# An Antibody Fv Against a Helix and Strand of a Putative NADH Dehydrogenase-like Protein

The site joined an acidic helix to a neighbouring strand, with a short loop between them. Its helix offered carboxylates beside small, weakly greasy side chains, while its strand offered backbone polar groups. A binder therefore had to satisfy charge and hydrogen bonds while still burying some hydrophobic surface.

The target was a putative NADH dehydrogenase-like protein from Candidatus Promineifilum, possibly one domain of it. All structures and binding outcomes here were computed, not measured, and would need confirming by experiment.

Target sequence: MNGPNYLERAETILAQWLGELTRPQANRINVAIEAADLLPAIHALVDARWGYLAAITGLDPGEATGALWVLYHFAEGAAVVTLQVTVPREQPVVPTIRDLIPLAGIYEQELGEVLGVGISGAPVGGRLFLPDDWPDDVYPLRKEFQPA

Starting Fv, VH then VL: VH: QVQLVQSGAEVKKPGSSVKVSCKASGGTFSFGYLSWVRQAPGQGLEWMGWINLVFGYPNYAQKFQGRVIITADESSNTAYMELNSLKSEDTAVYYCAKPLEIQNDDGTITYLFPPGIWGQGTMVTVSS VL: DIVLTQTPLSLPVSLGDQASISCRSSQSLLTSTGNSYLHWYLQKPGQSPKLLIYKASNRASGVPDRFSGSGSGTDFTLKISRVEAEDLGVYFCSQTTRGFPFTFGAGTKLELK

Backbone model:
Amino acid sequence: MNGPNYLERAETILAQWLGELTRPQANRINVAIEAADLLPAIHALVDARWGYLAAITGLDPGEATGALWVLYHFAEGAAVVTLQVTVPREQPVVPTIRDLIPLAGIYEQELGEVLGVGISGAPVGGRLFLPDDWPDDVYPLRKEFQPA
Amino acid sequence: QVQLVQSGAEVKKPGSSVKVSCKASGGTFSFGYLSWVRQAPGQGLEWMGWINLVFGYPNYAQKFQGRVIITADESSNTAYMELNSLKSEDTAVYYCAKPLEIQNDDGTITYLFPPGIWGQGTMVTVSS
Amino acid sequence: DIVLTQTPLSLPVSLGDQASISCRSSQSLLTSTGNSYLHWYLQKPGQSPKLLIYKASNRASGVPDRFSGSGSGTDFTLKISRVEAEDLGVYFCSQTTRGFPFTFGAGTKLELK
């Protein structure tokens, strides 16, 4: 049974930001994208009505890499497009996408609280996930974190 | 190893059109992209656009938008580039080219978008 | 559009010489993952371009180890440690950084003295 051409549509929409493309599964593509291109790329997906934002996840690949990864997962049917942004571990910042996708604000706040990723252009607010007395600058999803 | 074989040289008059073909052989097409690049005599290379070979979705450099049509025939593993309203400055060798494909240790393939495999080129001469 | 400026435009050599070709980009080609999407091609007379180096320093399959690439950001160099007759031709740098169009340098002709 032939499904819709969702991935090929996404590739066409994102074509100008492709430096390289990897297909980990037949229904998935991962696109490495620069933080400066994130808003234009998401704007293009939204304008084309390609899928919906299913999640934003943060990943610490380890201190030796000097980086953190922020993954923006978009889904259409069974197809998944992941935009991977790599940010410096010491000053990890991505732009807010909440003006394009209001639900993203919740995911973005989680990144800031648990991984220490800064969200430029986002309002400053109270915590949603960690307790109010949690120490500043202690991020439980980073590899160096050790519970007391 | 995939090879790209292009159609033969053409001589055209200003104002006419040319359609150059590029056939892939010697391998299996997977989902892939094909670029068109031209080279005027004694000059450098100029990227014109590309197409996804499976689904026929082209993207064009803005310079050529409105004059170039890039298409593909999945069943024959052949892509086409048509350039309309030819001028003398369109005299060039026209190349098709595929991205570099790198097989990763886990069996997946990474496509790098510098052209890695080039056709032999098609000379198009525009003269009155 | 990103402009790539190659120097020299012509490089006369004797066989066995070391050769060095420069490519300068009008804007940084460095990405956040540390890659620079700058590539090198050789075009021999009457032939199509052949990819030599991708992402600044990675040798394409089948390319002899006398070819090496270096550089990051805006300044890149291709070196040939011992020029052989089969190395004569025109060398182009190219970039595939962020968006269209992909662009090429004007070329450096490597030729016998």

Numbering ran sequentially along each chain. The main target features were E8, E11, T12 and A15 on the helix, L18 and G19 in the loop, and E20 to R23 on the strand. The starting Fv had no reliable predicted pose, so its contacts could not be named.

## VH T to Q at position 108, VH F to L at position 113

Both changes fell in CDR-H3, where the old residues had no dependable contacts. Together they left the binder weaker, by prediction, and the incumbent stayed. The mutant's pose was no clearer. One possible reason is that leucine gave up the aromatic ring of F113.

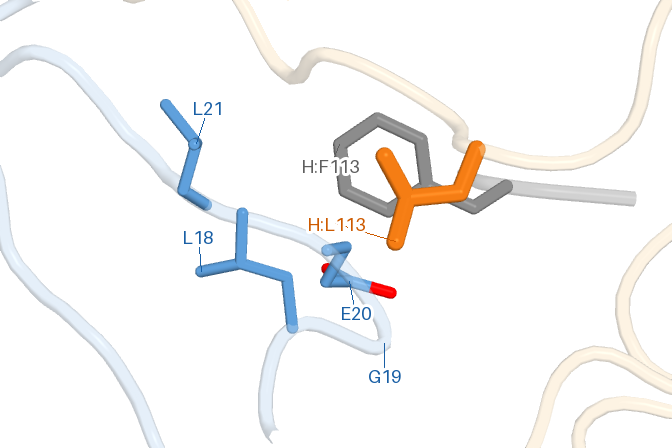
Close-up of VH F to L at position 113, with the old side chain gray, the new one orange and target residues L18, G19, E20 and L21 blue. Here and below, any dashes link polar atoms that lie close in one sampled model; the text counts only contacts that most of the models share.

## VH Y to Q at position 33, VL G to K at position 99

These changes sat in CDR-H1 and CDR-L3, again without trustworthy starting contacts. Benchmarked against the incumbent, the mutant ranked lower for predicted binding and was dropped. No reliable pose emerged. Replacing glycine with long, charged lysine may have crowded the interface, though the paired change could also have contributed.

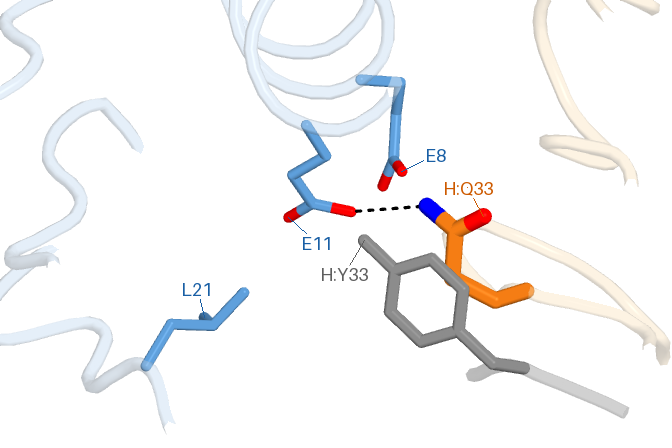
Close-up of VH Y to Q at position 33, with target residues E8, E11 and L21.

## VH Y to F at position 57, VH N to S at position 59, VH N to L at position 104, VL T to I at position 96

Two changes were in CDR-H2, one in CDR-H3 and one in CDR-L3; none of the old residues had a dependable contact. The mutant's predicted grip on the target was looser than before, so the incumbent stayed. With no reliable pose and four changes at once, the loss could not be assigned.

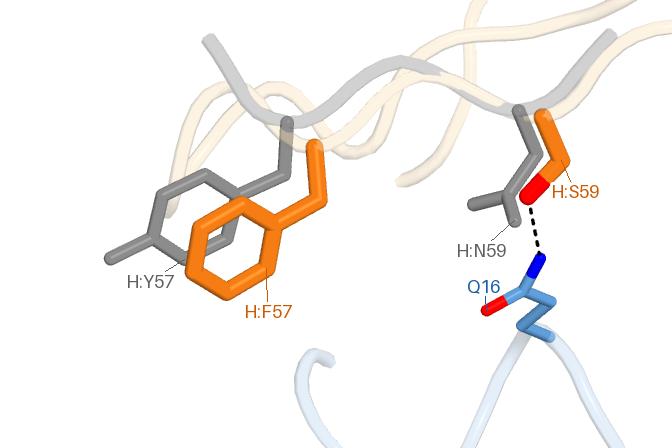
Close-up of VH Y to F at position 57 and N to S at position 59, the old binder laid onto the new pose, with target residue Q16.

## VH F to Y at position 113, VL F to T at position 100

The first change kept a ring in CDR-H3 and added a hydroxyl; the second removed a ring from CDR-L3. Neither old residue had a reliable contact. The pair left a binder predicted to be weaker, and the incumbent stayed. Without a dependable pose, the contacts explained nothing.

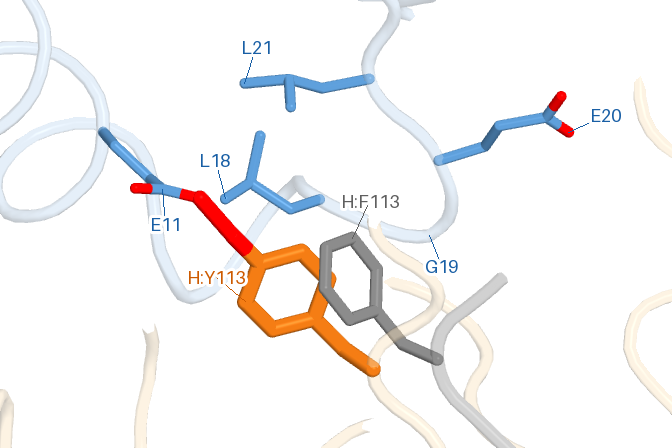
Close-up of VH F to Y at position 113, with target residues E11, L18, G19, E20 and L21.

## VH F to L at position 55, VH F to Y at position 113, VL Y to F at position 37, VL F to T at position 100

The previous pair returned, joined by changes in CDR-H2 and CDR-L1. The old contacts were still unknown. Benchmarked against the incumbent, this mutant ranked higher for predicted binding, and all four changes were carried forward.

A pose could now be read. VH Y113 hydrogen-bonded to target E11 and packed against L18; VH L55 lay against E8 and R9; VL F37 covered G19 and E20; VL T100 only grazed Q16. Since the earlier pair had ranked lower alone, the gain probably depended on one or both added changes.

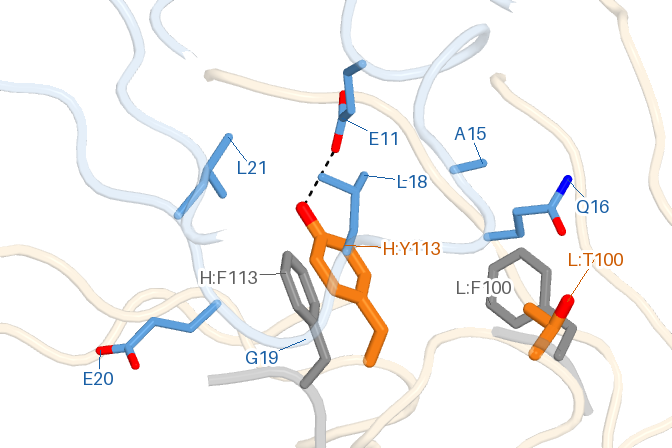
Close-up of VH F to Y at position 113 and VL F to T at position 100, with target residues E11, A15, Q16, L18, G19, E20 and L21.

## VH Y to F at position 33, VH I to L at position 109, VH Y to L at position 111, VL G to F at position 99

VH Y33 had packed against target E11, T12 and A15, its side chain hydrogen-bonding to the backbone of T12. VH Y111 had packed on L21, while VH I109 and VL G99 made only marginal contacts. The mutant's predicted grip was looser than before, so the incumbent stayed. The reliable pose was lost. Phenylalanine could not replace tyrosine's hydroxyl hydrogen bond, but any of the four changes might have mattered.

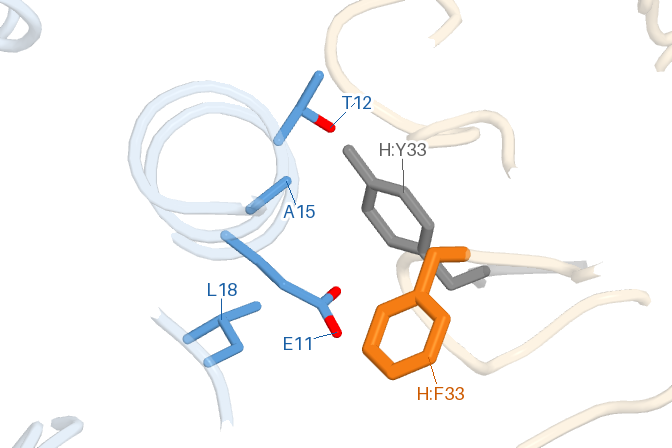
Close-up of VH Y to F at position 33, the variant laid onto the earlier design's pose, with target residues E11, T12, A15 and L18.

## VH Y to D at position 113, VL F to L at position 37

VH Y113 had bonded to target E11 and packed on L18; VL F37 had covered G19 and E20. These changes left the binder far weaker, by prediction, and the incumbent stayed. No reliable pose survived. Aspartate probably brought like charge near target E11, though the loss of VL F37's ring was not separated from it.

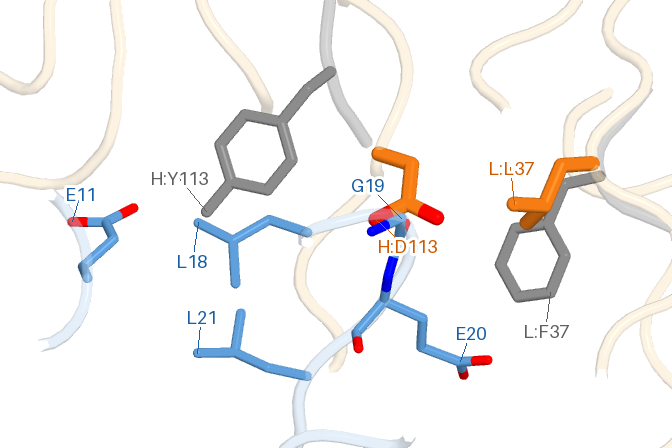
Close-up of VH Y to D at position 113 and VL F to L at position 37, the variant laid onto the earlier design's pose, with target residues E11, L18, G19, E20 and L21.

## VH G to S at position 32, VH Y to V at position 33

In CDR-H1, G32 had grazed target E11, while Y33 had packed along the helix and bonded to T12's backbone. Benchmarked against the incumbent, the mutant ranked higher for predicted binding, and both changes were kept.

The pose shifted. V33 now packed on A15, S32 grazed T12, and nearby F31 exchanged contacts with L7, E11 and L21 for R9 and a backbone hydrogen bond to T12. Small, hydrophobic valine may have suited the alanine surface, outweighing the lost tyrosine bond.

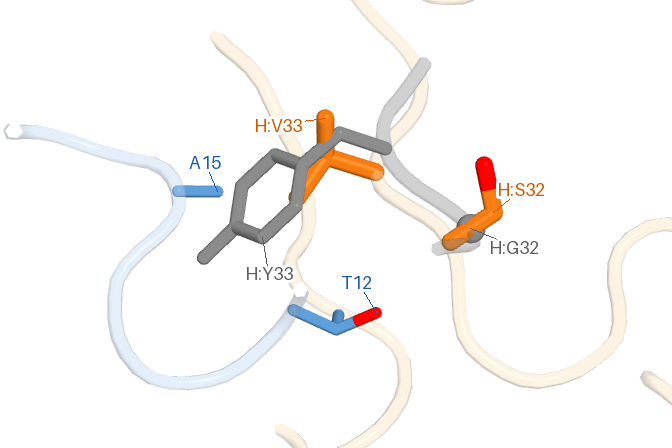
Close-up of VH Y to V at position 33 and G to S at position 32, the old binder laid onto the new pose, with target residues T12 and A15.

## VH L to A at position 55, VH P to T at position 114

In the shifted pose, L55 of CDR-H2 packed on target I13; P114 of CDR-H3 had no steady target contact. The mutant's predicted grip was tighter than before, and both changes went forward.

A55 packed on E8, while T114 still touched nothing steadily. Elsewhere in CDR-H2, N52 gained a hydrogen bond to E11, V54 packed on E8 and Y57 on T12, at the cost of some F31 and W50 contacts. The smaller alanine may have allowed this rearrangement.

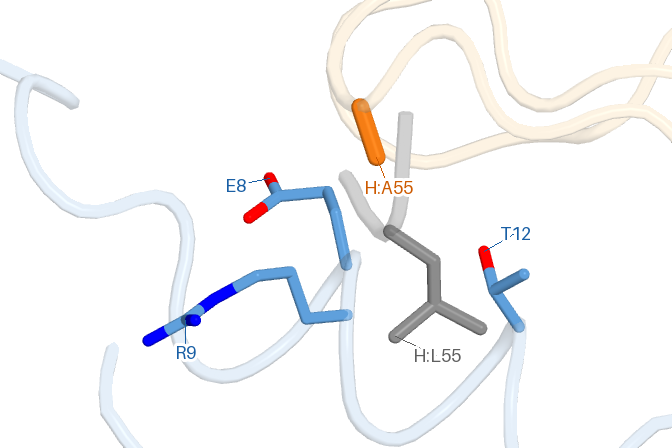
Close-up of VH L to A at position 55, the old binder laid onto the new pose, with target residues E8, R9 and T12.

## VH V to I at position 33, VH Y to L at position 111

V33 now only grazed target E11, while Y111 paired backbone to backbone with L21. The changes left an equally good binder, by prediction, so the incumbent stayed. I33 packed on E11, and L111 kept the backbone pairing, which may be why its changed side chain mattered little.

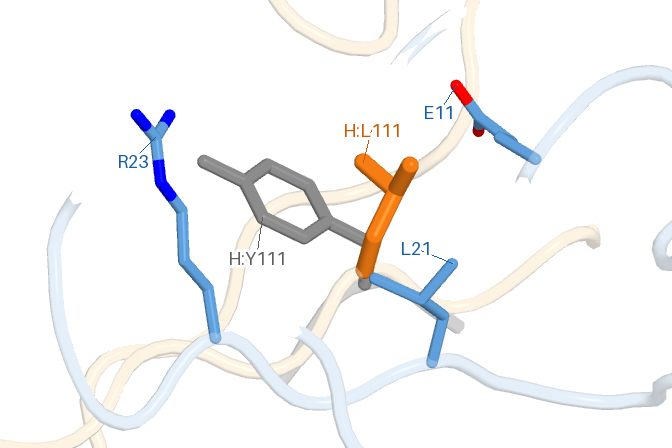
Close-up of VH Y to L at position 111, with target residues E11, L21 and R23.

## VH N to V at position 52, VL F to L at position 37

VH N52 had packed on target E8 and hydrogen-bonded to E11; VL F37 had covered G19 and E20. Benchmarked against the incumbent, the mutant ranked lower for predicted binding and was set aside. V52 packed on E11 and T12, but its hydrocarbon side chain could not replace the hydrogen bond. VL L37 kept only G19, and VL G99 lost its backbone pairing with L18, so the blame remained shared.

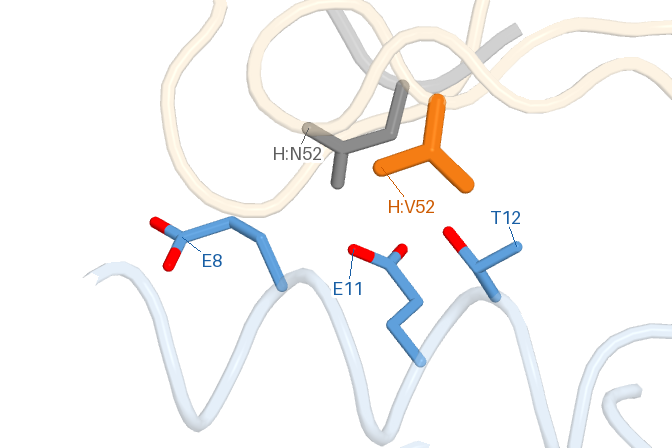
Close-up of VH N to V at position 52, with target residues E8, E11 and T12.

## VH S to H at position 30, VH N to D at position 104

S30 in CDR-H1 had grazed target E8, and N104 in CDR-H3 had grazed T22. The mutant's predicted grip was tighter than before, and both changes were carried forward. Yet H30 still only grazed E8, and D104 had no steady contact. The contacts did not explain the gain.

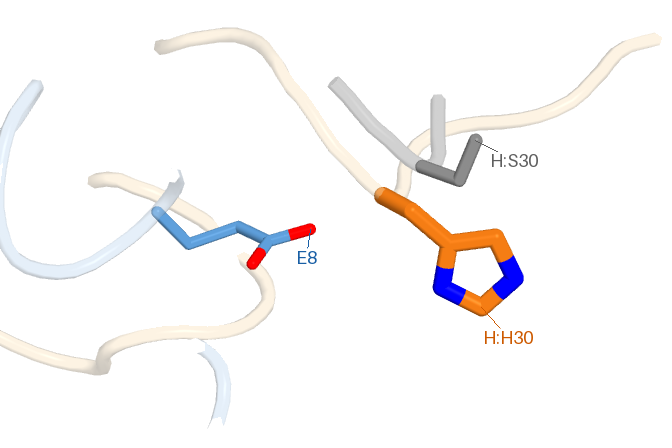
Close-up of VH S to H at position 30, with target residue E8.

## VH Y to I at position 111, VL T to A at position 33

VH Y111 paired through its backbone with target L21; VL T33 grazed A32, Q84 and T86. These changes left the binder equally good, by prediction, and the incumbent stayed. I111 kept its pairing and VL A33 still grazed T86. VH T110 lost a hydrogen bond to T22 while VL S32 gained one to T86's backbone, a plausible offset.

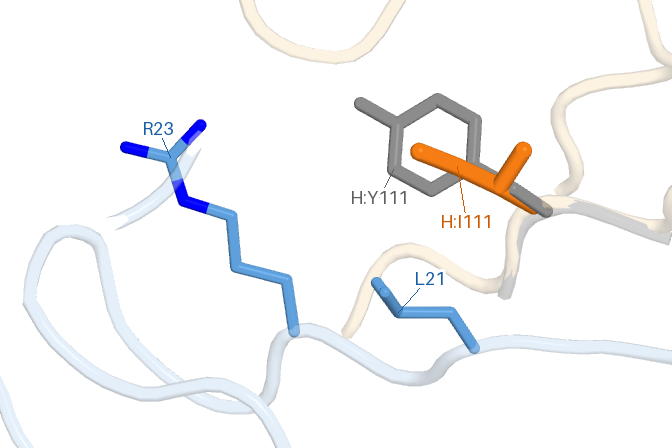
Close-up of VH Y to I at position 111, with target residues L21 and R23.

## VH F to S at position 29, VL F to I at position 102

Neither F29 in CDR-H1 nor F102 in CDR-L3 had a steady target contact. Benchmarked against the incumbent, the mutant ranked equally for predicted binding, so nothing was carried forward. The new residues also lacked steady contacts, consistent with little direct effect at the interface.

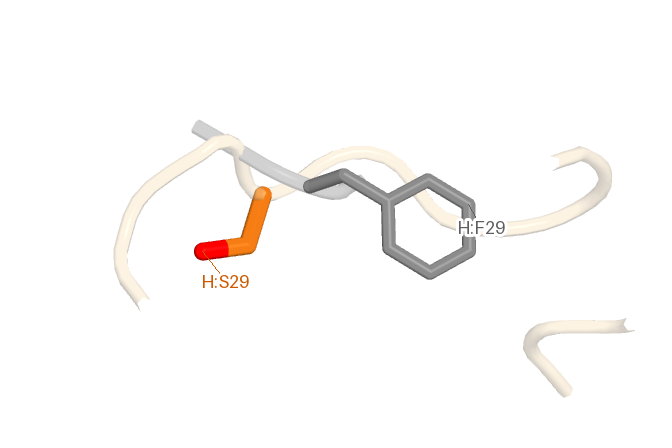
Close-up of VH F to S at position 29, with no target residue close enough to be drawn.

## VH H to Y at position 30, VH F to S at position 31, VH A to L at position 55, VH Y to I at position 111

H30 had grazed target E8, F31 had packed on L7, E8 and R23, A55 had lain on E8, and Y111 had paired with L21. The mutant's predicted grip was no tighter or looser than before, and the incumbent stayed.

Y30 formed a backbone hydrogen bond to R23, S31 bonded to E11, L55 packed on R9 and T12, and I111 kept its pairing. N52 switched its bond from E11 to T12, and T110 lost its bond to T22. These gains and losses may have balanced.

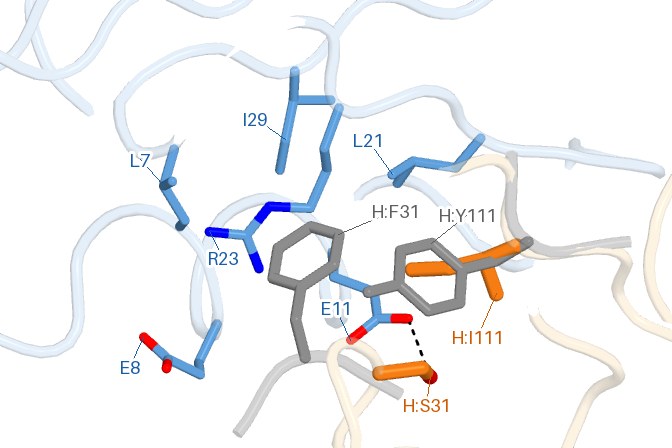
Close-up of VH F to S at position 31 and Y to I at position 111, with target residues L7, E8, E11, L21, R23 and I29.

## VH L to R at position 112, VL T to Q at position 31, VL F to V at position 37, VL T to S at position 96

VL F37 had packed on target G19 and E20. The others made only slight contacts: VH L112 with G19 and E20, VL T31 with E34, and VL T96 with L18 and G19. Together the changes left the binder far weaker, by prediction, and the incumbent stayed. The reliable pose vanished. Losing VL F37's aromatic surface may have contributed, but the four effects were not separated.

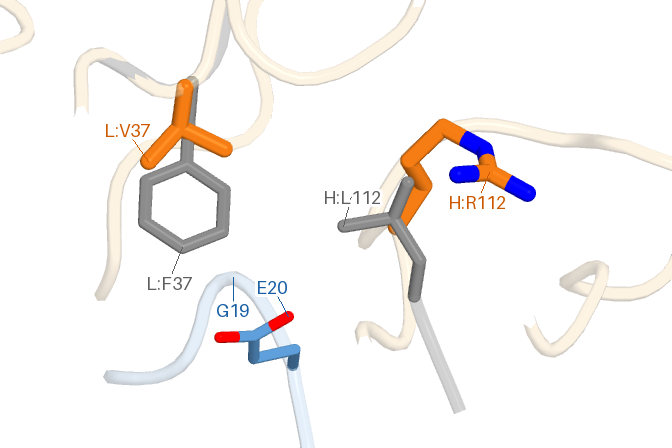
Close-up of VH L to R at position 112 and VL F to V at position 37, the variant laid onto the earlier design's pose, with target residues G19 and E20.

## VH Y to I at position 111, VL T to L at position 97

VH Y111 again paired with target L21, and VL T97 grazed G19. Benchmarked against the incumbent, the mutant ranked equally for predicted binding, and the incumbent stayed. I111 preserved the pairing; VL L97 lost its slight contact, and VH T110 lost its bond to T22. Those losses were evidently tolerated in the prediction, perhaps because the main backbone pairing remained.

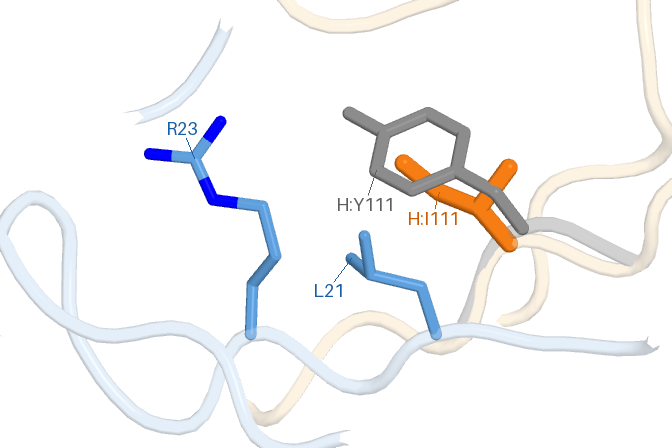
Close-up of VH Y to I at position 111, with target residues L21 and R23.

## The final design

The overall best was the mutant that introduced VH H30 and D104, built on the earlier accepted changes. It was predicted to bind far better than the start, with a confident modelled interface.

Final Fv, VH then VL: VH: QVQLVQSGAEVKKPGSSVKVSCKASGGTFHFSVLSWVRQAPGQGLEWMGWINLVAGYPNYAQKFQGRVIITADESSNTAYMELNSLKSEDTAVYYCAKPLEIQDDDGTITYLYTPGIWGQGTMVTVSS VL: DIVLTQTPLSLPVSLGDQASISCRSSQSLLTSTGNSFLHWYLQKPGQSPKLLIYKASNRASGVPDRFSGSGSGTDFTLKISRVEAEDLGVYFCSQTTRGTPFTFGAGTKLELK

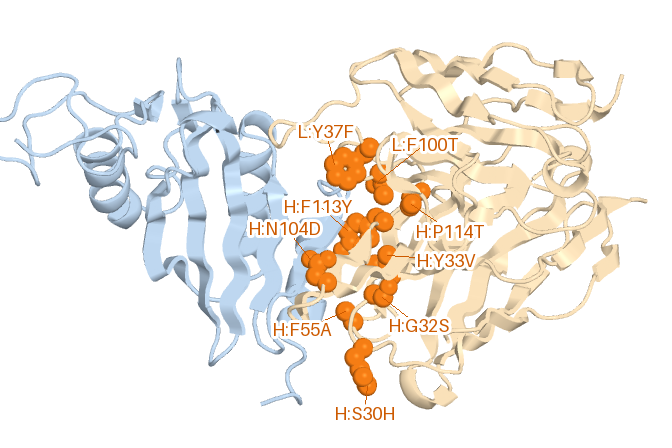
The whole final complex, with the target pale blue, the binder pale orange and the side chains that differ from the start shown as orange spheres.

## What this target wants from a binder

The predictions favor tyrosine at VH 113, where it can bond to target E11 and pack across L18 to L21. Leucine and aspartate there both accompanied losses, and the acid's was large. Tyrosine alone was no guarantee, since it also appeared in a losing pair.

At VL 37, phenylalanine covers target G19 and E20. Every mutant with leucine or valine there ranked lower, though always alongside other changes. VH N52 supplies a polar partner for E11; its one replacement, valine, also came in a losing pair.

Near the helix, small or aliphatic side chains look suitable: valine or isoleucine at VH 33, alanine at VH 55. Leucine at 55 was tolerated in a mixed mutant. At VH 111, the backbone pairing with L21 seems to matter more than the side chain, as leucine and isoleucine were both neutral in otherwise mild mutants.

VL K55 and R98 form modelled salt bridges with target E20 and D37, so basic side chains there look sensible, though neither was tested. The predictions advise against new acids facing E11 and, more tentatively, against bulk at VL G99, where lysine and phenylalanine each appeared in losing combinations.